The target is KilB, a protein from Streptomyces, and the sequence used here may cover just one domain of it. The binding site is a largely helical surface formed by two separate stretches of the chain, where charged side chains sit among nonpolar and aromatic ones.

Target sequence: MDWLAPVSAVIGGGIAVASGWTVERSRWKREDARQERDRRTALYADYLAAVLSAREQIWHASRWRELPRAERIALARNSLRDSQVYPMRDRILLVGSPRLGELSYEIVRRLTAYRDAVIEELDDSNAELHAAWDSINEARDALTVAMRTDLDSLRI

The starting design is a 63-residue minibinder that lays two helices across this site.

Starting sequence: DRLLAVLRAYEEFLRYERRLYRRLRRAVRRGDPDARRQLEHAYQQQGAFDRYFARRMREAPRE

Predicted complex (target, then binder):
Amino acid sequence: MDWLAPVSAVIGGGIAVASGWTVERSRWKREDARQERDRRTALYADYLAAVLSAREQIWHASRWRELPRAERIALARNSLRDSQVYPMRDRILLVGSPRLGELSYEIVRRLTAYRDAVIEELDDSNAELHAAWDSINEARDALTVAMRTDLDSLRI
Amino acid sequence: DRLLAVLRAYEEFLRYERRLYRRLRRAVRRGDPDARRQLEHAYQQQGAFDRYFARRMREAPRE
């Protein structure tokens, strides 16, 4: 009788511990997935805002005729750094899909091209500047779709 | 899901924006001076709409 009671307690205790651990791991996994989606959401929203802010700073440099040329050039040159796009782009490459990482790098390349065109011309009436603006917006559109696709895959 | 709804709404706005630019650029090529003025206003307004949607995206997880 005493032999059967201790053996049953050890087996029952092992099953209960394993069952409790399995339930806790499942709840922990769901909470981790939710936290990861929230973290990516914040990163993606902040990156999109940063890219658009850099584009706007470049646009303002091209339009702010009251500023001396050297100051407008500095404003445009500092746009991407001031908006913090580089560290966010690099983080998206690490955590997002390959497609999203590719688009995150591409939009920075297009921002750089727009910046350089504005510095050279400092006027937004040029057809080359309009093409550069359109190129950024095309990348923005693709990036937005890729962000939504990635976040939708993490739902639940 | 409020975040996904915000992103879908932004995508619809971006499609509208592309059609608007296409139409206005055609009119500018035809020499319509009102179209040139409208295109300049559209560039100016694009920043405001983009900032609005960026704010909505940041806020949506808390709703």
């Amino acid at each position: 009788m005493d032999w059967l009671a201790p053996v049953s307690a050890v087996i029952g205790g092992g099953i209960a511990v394993a069952s409790g651990w399995t339930v806790e791991r499942s709840r922990w996994k769901r909470e981790d997935a939710r936290q990861e989606r929230d973290r990516r959401t914040a990163l993606y929203a902040d990156y999109l805002a940063a890219v658009l802010s850099a584009r706007e700073q470049i646009w303002h440099a091209s339009r702010w005729r009251e500023l001396p040329r050297a100051e407008r050039i500095a404003l445009a040159r500092n746009s991407l750094r001031d908006s913090q796009v580089y560290p966010m782009r690099d983080r998206i490459l690490l955590v997002g899909s390959p497609r999203l990482g590719e688009l995150s790098y591409e939009i920075v390349r297009r921002l750089t091209a727009y910046r350089d065109a504005v510095i050279e011309e400092l006027d937004d009436s040029n057809a080359e500047l309009h093409a550069a603006w359109d190129s950024i917006n095309e990348a923005r559109d693709a990036l937005t779709v890729a962000m939504r696709t990635d976040l939708d895959s993490l739902r639940i | 899901d409020r975040l996904l709804a915000v992103l879908r709404a932004y995508e619809e706005f971006l499609r509208y924006e592309r059609r608007l630019y296409r139409r206005l650029r055609r009119a500018v090529r035809r020499g319509d001076p009102d179209a040139r003025r409208q295109l300049e206003h559209a560039y100016q307004q694009q920043g405001a709409f983009d900032r609005y949607f960026a704010r909505r995206m940041r806020e949506a997880p808390r709703e």

However plausible they look, the structures and binding effects described here are all computed, not measured. Each design makes one or two substitutions in the current lead, the best design so far, and is compared with it.

We begin with E11M, in the binder's first helix, and predicted binding is weaker. The original glutamate lies against the target's T144, V145 and R148, and its carboxylate forms a salt bridge with R148. Methionine still reaches T144 and R148, but it loses V145 and has no charge to offer the arginine. The missing ion pair is a likely cause, and the starting design remains the current lead.

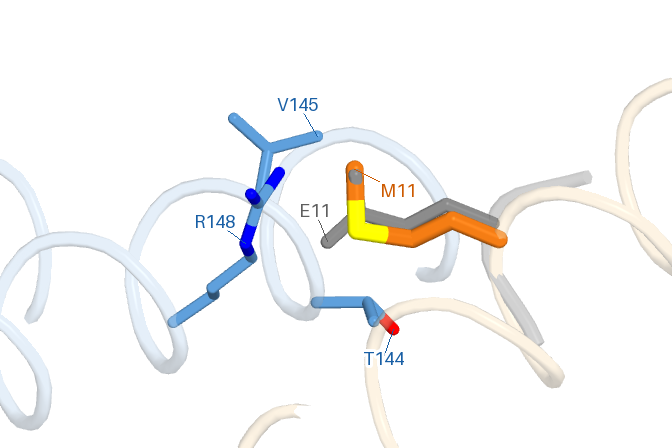
E11M beside target residues T144, V145 and R148, with the old side chain in gray, the new one in orange and the target's residues in blue. Each close-up shows one of several predicted models, with close polar atoms joined by dashes; the text counts only contacts that most of the models share.

L4I, near the start of the same helix, is predicted to improve binding. Leucine rests against the target's D152 and R155, whereas isoleucine keeps D152 and trades R155 for R148. Across the interface, the binder's Q46 also picks up a contact with target R55. The two side chains are isomers, so the gain probably comes from shape, with isoleucine's branch sitting closer to the backbone. This design becomes the current lead.

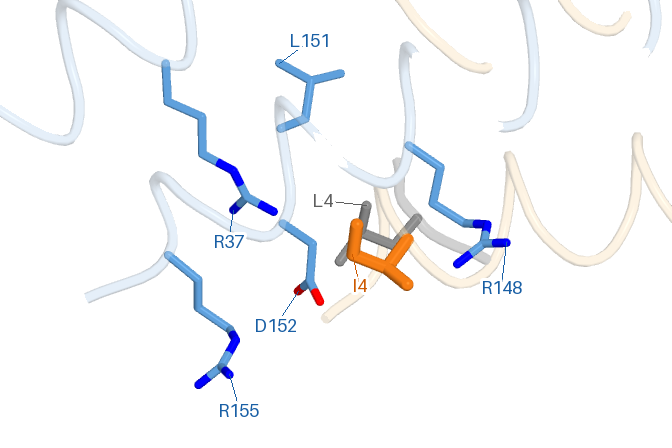
L4I with target residues R37, R148, L151, D152 and R155.

The next design combines R29A in the first helix with R58Q in the second, and the pair is predicted to be beneficial. Binder position 29 has no lasting contact with the target as either residue. At position 58, a salt bridge to target D46 gives way to a hydrogen bond with the same aspartate, and the glutamine also leans on target A49.

Other contacts shift too: the binder's L3 reaches target A45, I4 reaches target L151, and R8 pairs with target D152, while Q46 lets go of target R55 and M57 of target Y44. Neither substitution is tested alone, so the credit cannot be divided. Both are carried forward, along with L4I.

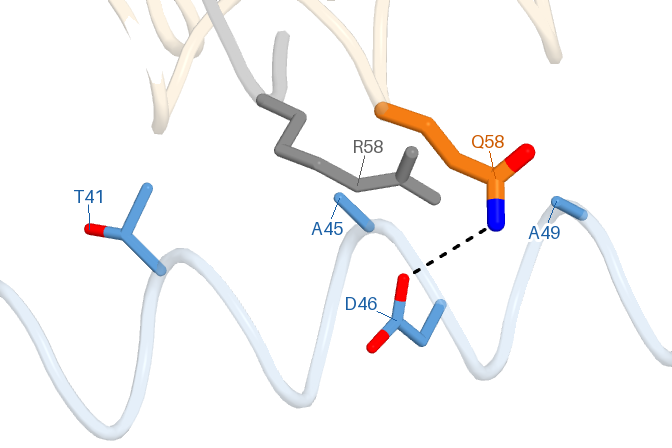
R58Q with target residues T41, A45, D46 and A49.

E11M is now tried in this updated background, where predicted binding is much weaker. This time methionine touches the same target residues as glutamate, T144, V145 and R148, but the salt bridge with R148 is gone. The binder's D1 and R8 also lose their salt bridges to target R155 and D152. Covering the same surface does not seem to make up for the charge, and the current lead keeps E11.

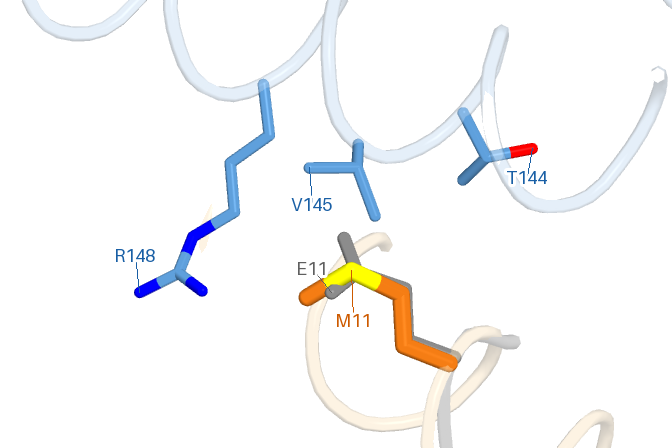
E11M in the updated background, with target residues T144, V145 and R148.

Making R8M and L14Y together, both in the first helix, is predicted to be neutral. The binder's R8 has mixed surroundings, pairing with target D152 while sitting close to the like charge of target R148. Methionine stays against R148 and removes both the attraction and the repulsion. At position 14, tyrosine keeps leucine's contact with target D141 but exchanges R140 for N137 and E138. Gains and losses may cancel, or both substitutions may matter little. Neither is kept.

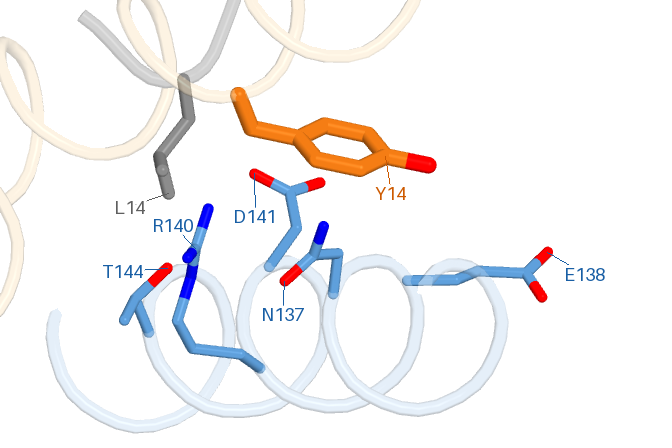
L14Y with target residues N137, E138, R140, D141 and T144.

In the second helix, Y43A is predicted to impair binding severely. The tyrosine ring lies against the target's H130 and W133, a natural setting for a broad aromatic side chain. Alanine still touches W133 but no longer reaches H130, and several contacts near the binder's N-terminus disappear as well. A methyl group probably covers too little of this patch, so the tyrosine stays.

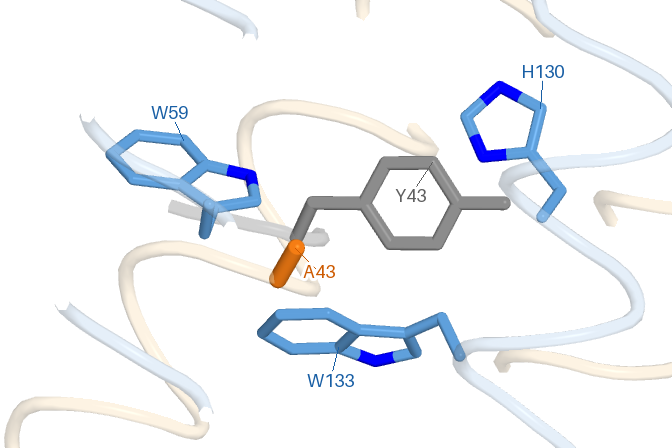
Y43A with target residues W59, H130 and W133.

With E40R and Q46N, both also in the second helix, predicted binding is far weaker. The binder's E40 forms a salt bridge with target R63, although it also sits near the like charge of target D124. Arginine reverses the charge and only grazes R63. Meanwhile, the binder's Q46 hydrogen-bonds to target W133 and N137. Asparagine offers the same amide on a side chain one carbon shorter, and it loses both partners, just brushing target R55. Either loss could explain the result, and the pair is discarded.

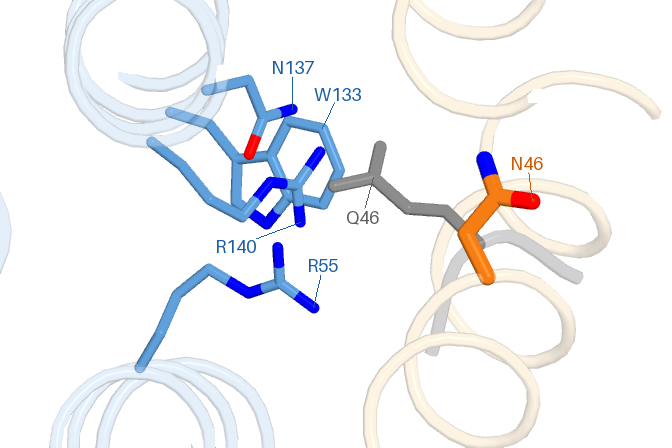
Q46N with target residues R55, W133, N137 and R140.

D50N, one turn further along, is predicted to be strongly deleterious. The binder's aspartate touches target L52 and forms salt bridges with R55 and R140, tying together the two stretches of the site. Asparagine is almost the same size and still touches L52, but the salt bridges vanish. A new hydrogen bond from the binder's Y10 to target R140 does not offset the loss. With shape nearly unchanged, the negative charge is very likely what matters, and D50 is retained.

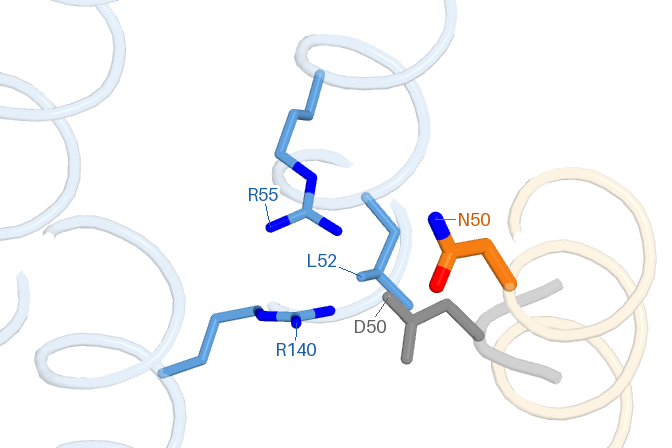
D50N with target residues L52, R55 and R140.

Binder position 43 comes up again with Y43V, which is predicted to impair binding. Valine touches the target's W133 and picks up W59, but like alanine it gives up H130. Its extra nonpolar bulk may be why the penalty is milder than for alanine, though contacts also rearrange elsewhere. Neither smaller residue matches tyrosine, and the current lead is unchanged.

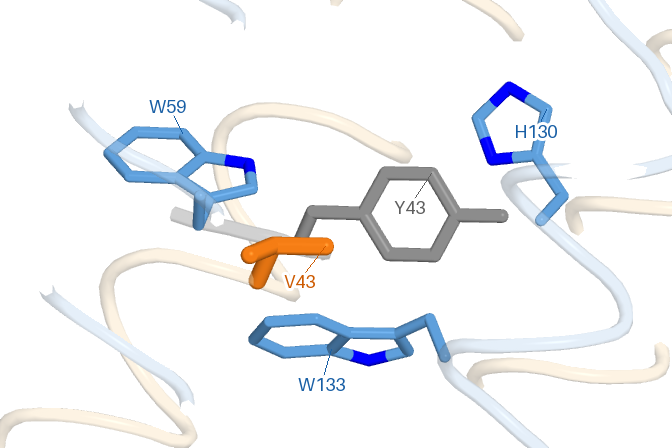
Y43V with target residues W59, H130 and W133.

Predicted binding is much weaker with I4N. In the current lead, the binder's isoleucine nestles among target R148, L151, D152 and R155. Asparagine replaces all that packing with a hydrogen bond to D152, and the nearby binder R8 loses its hold on target R148 and D152. Despite the charged neighbors, this spot appears to favor a nonpolar residue, which can lie against L151 and the carbon portions of the charged side chains. Isoleucine stays.

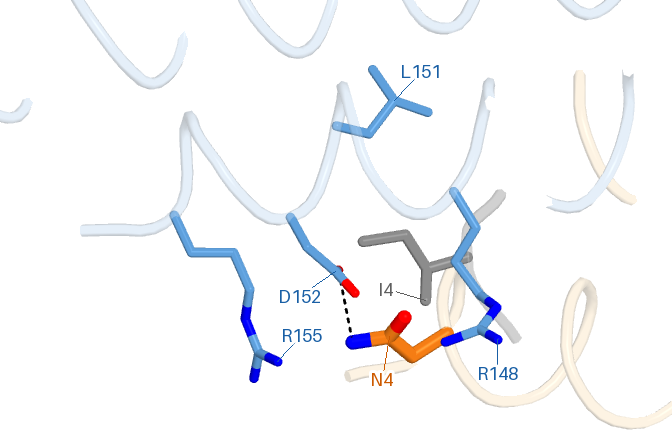
I4N with target residues R148, L151, D152 and R155.

The combination of E40D and Y43F is predicted to be highly deleterious. The complex cannot be modelled with confidence, so there are no reliable new contacts to inspect. Aspartate shortens the binder side chain that pairs with target R63, and phenylalanine removes the hydroxyl from the ring beside target H130 and W133. Both substitutions look conservative, and the contacts cannot tell us whether one or both are responsible. Neither is carried forward.

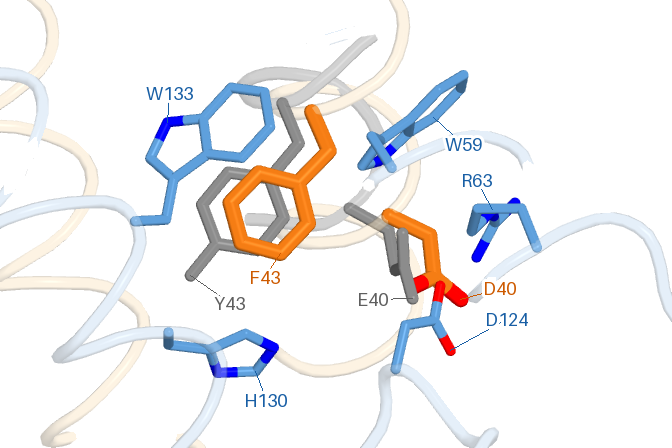
Y43F and E40D with target residues W59, R63, D124, H130 and W133.

Back in the first helix, E17A makes predicted binding far weaker. The glutamate forms a salt bridge with target R140 while lying near the like charge of target D141. Alanine makes no persistent contact at all, and the hydrogen bond between binder Q46 and target W133 is lost too. The attraction to R140 apparently outweighs any repulsion from D141, so the current lead keeps E17.

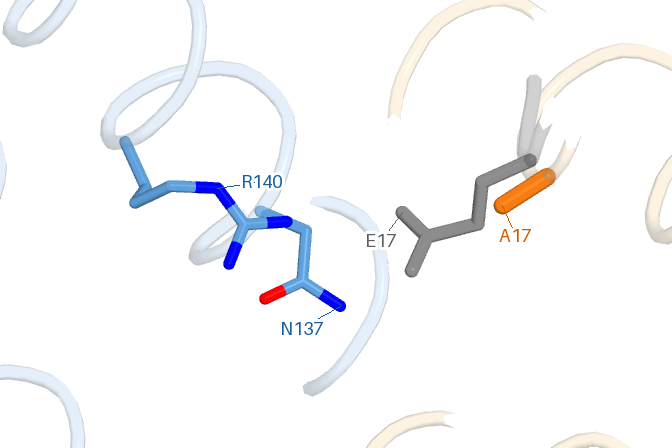
E17A with target residues N137 and R140.

E11L is predicted to be deleterious. Leucine preserves the glutamate's contacts with target T144 and V145 but loses R148 entirely, and the binder's I4 parts from that arginine as well. As with methionine, a nonpolar side chain can occupy the spot but cannot supply the salt bridge, which probably accounts for the drop. The substitution is set aside.

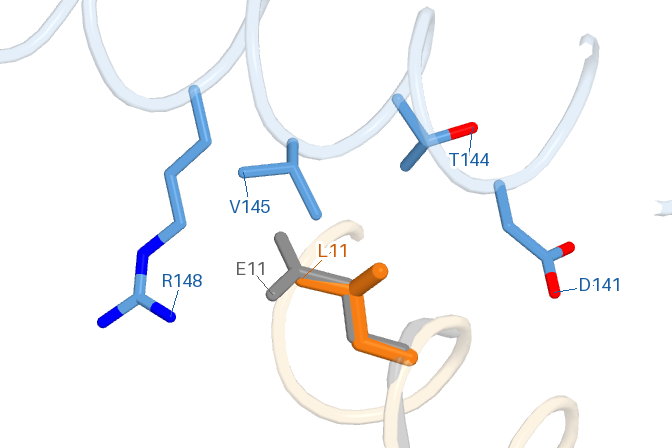
E11L with target residues D141, T144, V145 and R148.

With G47L, in the second helix, predicted binding is stronger. Glycine has no side chain and only skims the target's R55 and E56. Leucine extends to target E56, W59 and W133, placing a nonpolar group against the tryptophan rings. On the other helix, the binder's Y21 gains a hydrogen bond to target W133, R25 gains one to the backbone of target H130, and L14 reaches target T144.

Filling this space is the likely source of the benefit, and leucine also favors a helix more than glycine does. G47L joins the current lead.

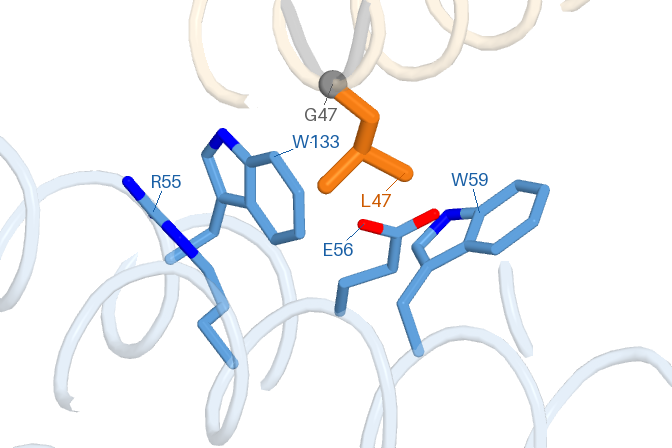
G47L with target residues R55, E56, W59 and W133.

L14A, in the first helix, leaves predicted binding essentially unchanged. Leucine lies across the target's R140, D141 and T144, while alanine makes only glancing contact with R140 and D141. The binder's Y10 gains a hydrogen bond to target R140, which might compensate. Together with the neutral design containing L14Y, this suggests a tolerant position, and shows that a visible contact need not be an important one. The current lead retains L14.

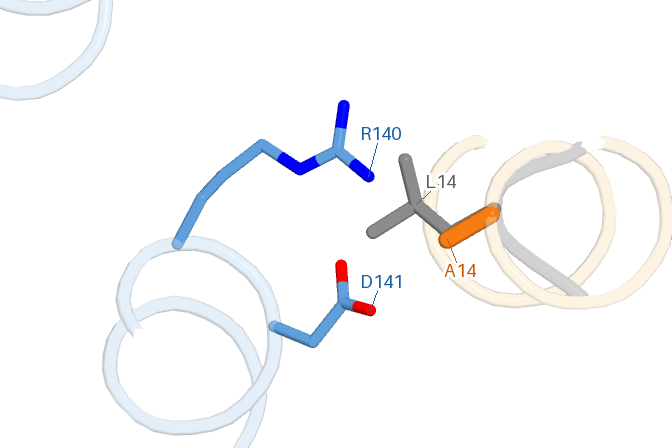
L14A with target residues R140 and D141, shown with the old binder laid onto the new pose.

Pairing L3H with D50I is predicted to impair binding greatly. No trustworthy model of the complex emerges, so only the old contacts can guide us. The binder's L3 sits among target T41, A45 and L151, where histidine would be more polar. Isoleucine at position 50 cannot form the salt bridges to target R55 and R140. The earlier D50N result suggests that losing this charge could be enough, which leaves the effect of L3H unknown. Both are dropped.

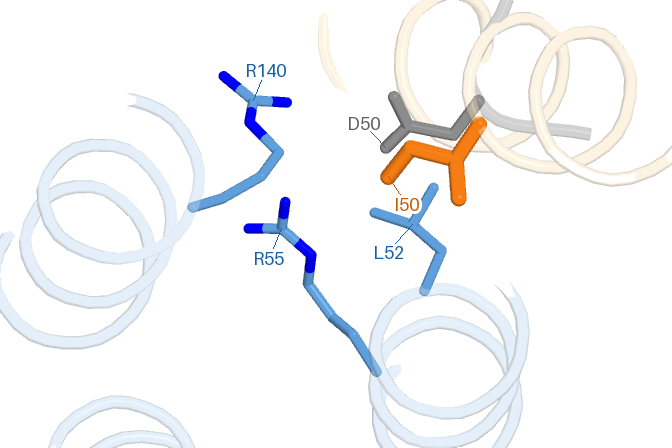
D50I with target residues L52, R55 and R140, shown with the variant laid onto the earlier design's pose.

L3F together with E11M is predicted to be neutral. Phenylalanine meets the same target residues as leucine, T41, A45 and L151. Methionine touches target T144 and V145 but gives up R148 and its salt bridge. Since E11M alone lowers predicted binding in earlier backgrounds, the larger ring at position 3 may be compensating. However, L3F is never tested alone, and the background now includes L47, which could also soften the loss. The current lead stands.

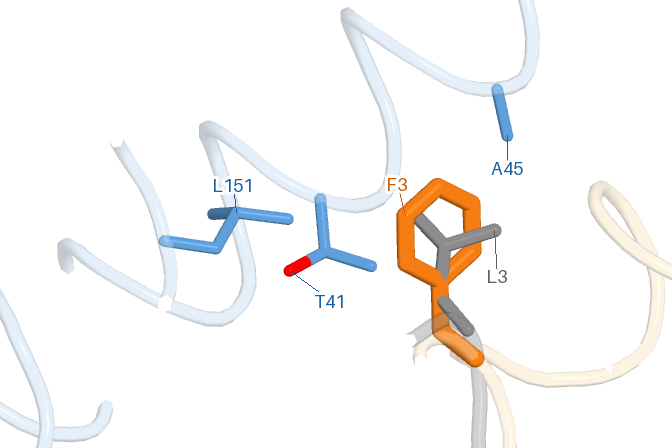
L3F with target residues T41, A45 and L151.

M57L, toward the end of the second helix, gives weaker predicted binding. Methionine and leucine both touch the target's A45 and L48, so the local contacts do not explain the difference. Elsewhere, the binder's L3 loses target A45, and L7 loses target T144 and M147. Branched leucine may fit less easily than flexible methionine and nudge the neighboring helix, but that is speculative. Methionine is kept.

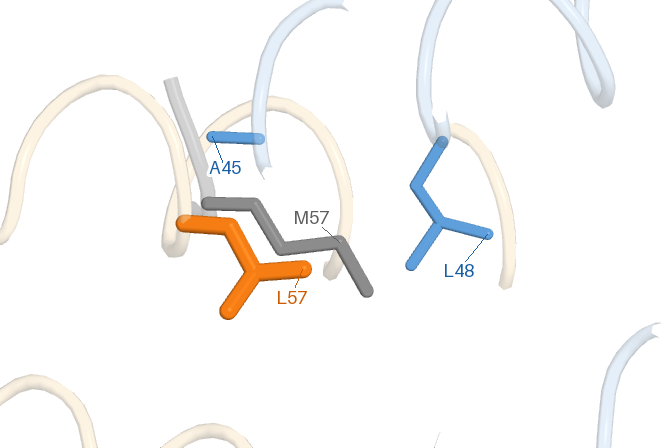
M57L with target residues A45 and L48.

The best design overall is the one that introduced G47L, which also carries L4I, R29A and R58Q. Its predicted binding is far stronger than that of the starting design, and its interface is modelled with confidence.

Final sequence: DRLIAVLRAYEEFLRYERRLYRRLRRAVARGDPDARRQLEHAYQQQLAFDRYFARRMQEAPRE

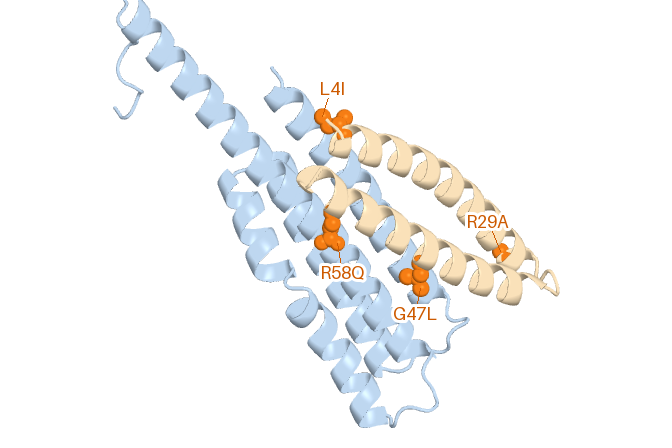
The whole final complex, with the target in pale blue, the binder in pale orange and the side chains that differ from the start as orange spheres.

For this target, the predictions favor a binder that meets the site's arginines with acidic side chains. Binder D50 pairs with target R55 and R140, E17 with target R140, and E11 with target R148. Removing any of these charges on its own weakens predicted binding, even when the replacement fits the space.

The predictions also favor bulk against the target's aromatic patch of W59, H130 and W133, supplied by tyrosine at binder position 43 and leucine at 47. At the other end of the site, they prefer nonpolar isoleucine at binder position 4, beside target R148 and L151, and methionine over leucine at 57, beside target A45 and L48. Binder E40, Q46, Q58 and A29 are reasonable to keep, though the evidence for them comes only from paired substitutions, while position 14 appears to leave room for variation.

The changes to avoid, by these predictions, are neutralizing the acids that face arginines, shrinking the binder's Y43, and putting a small polar residue at its position 4. Even conservative substitutions deserve a check, since small differences in shape move predicted binding in both directions here.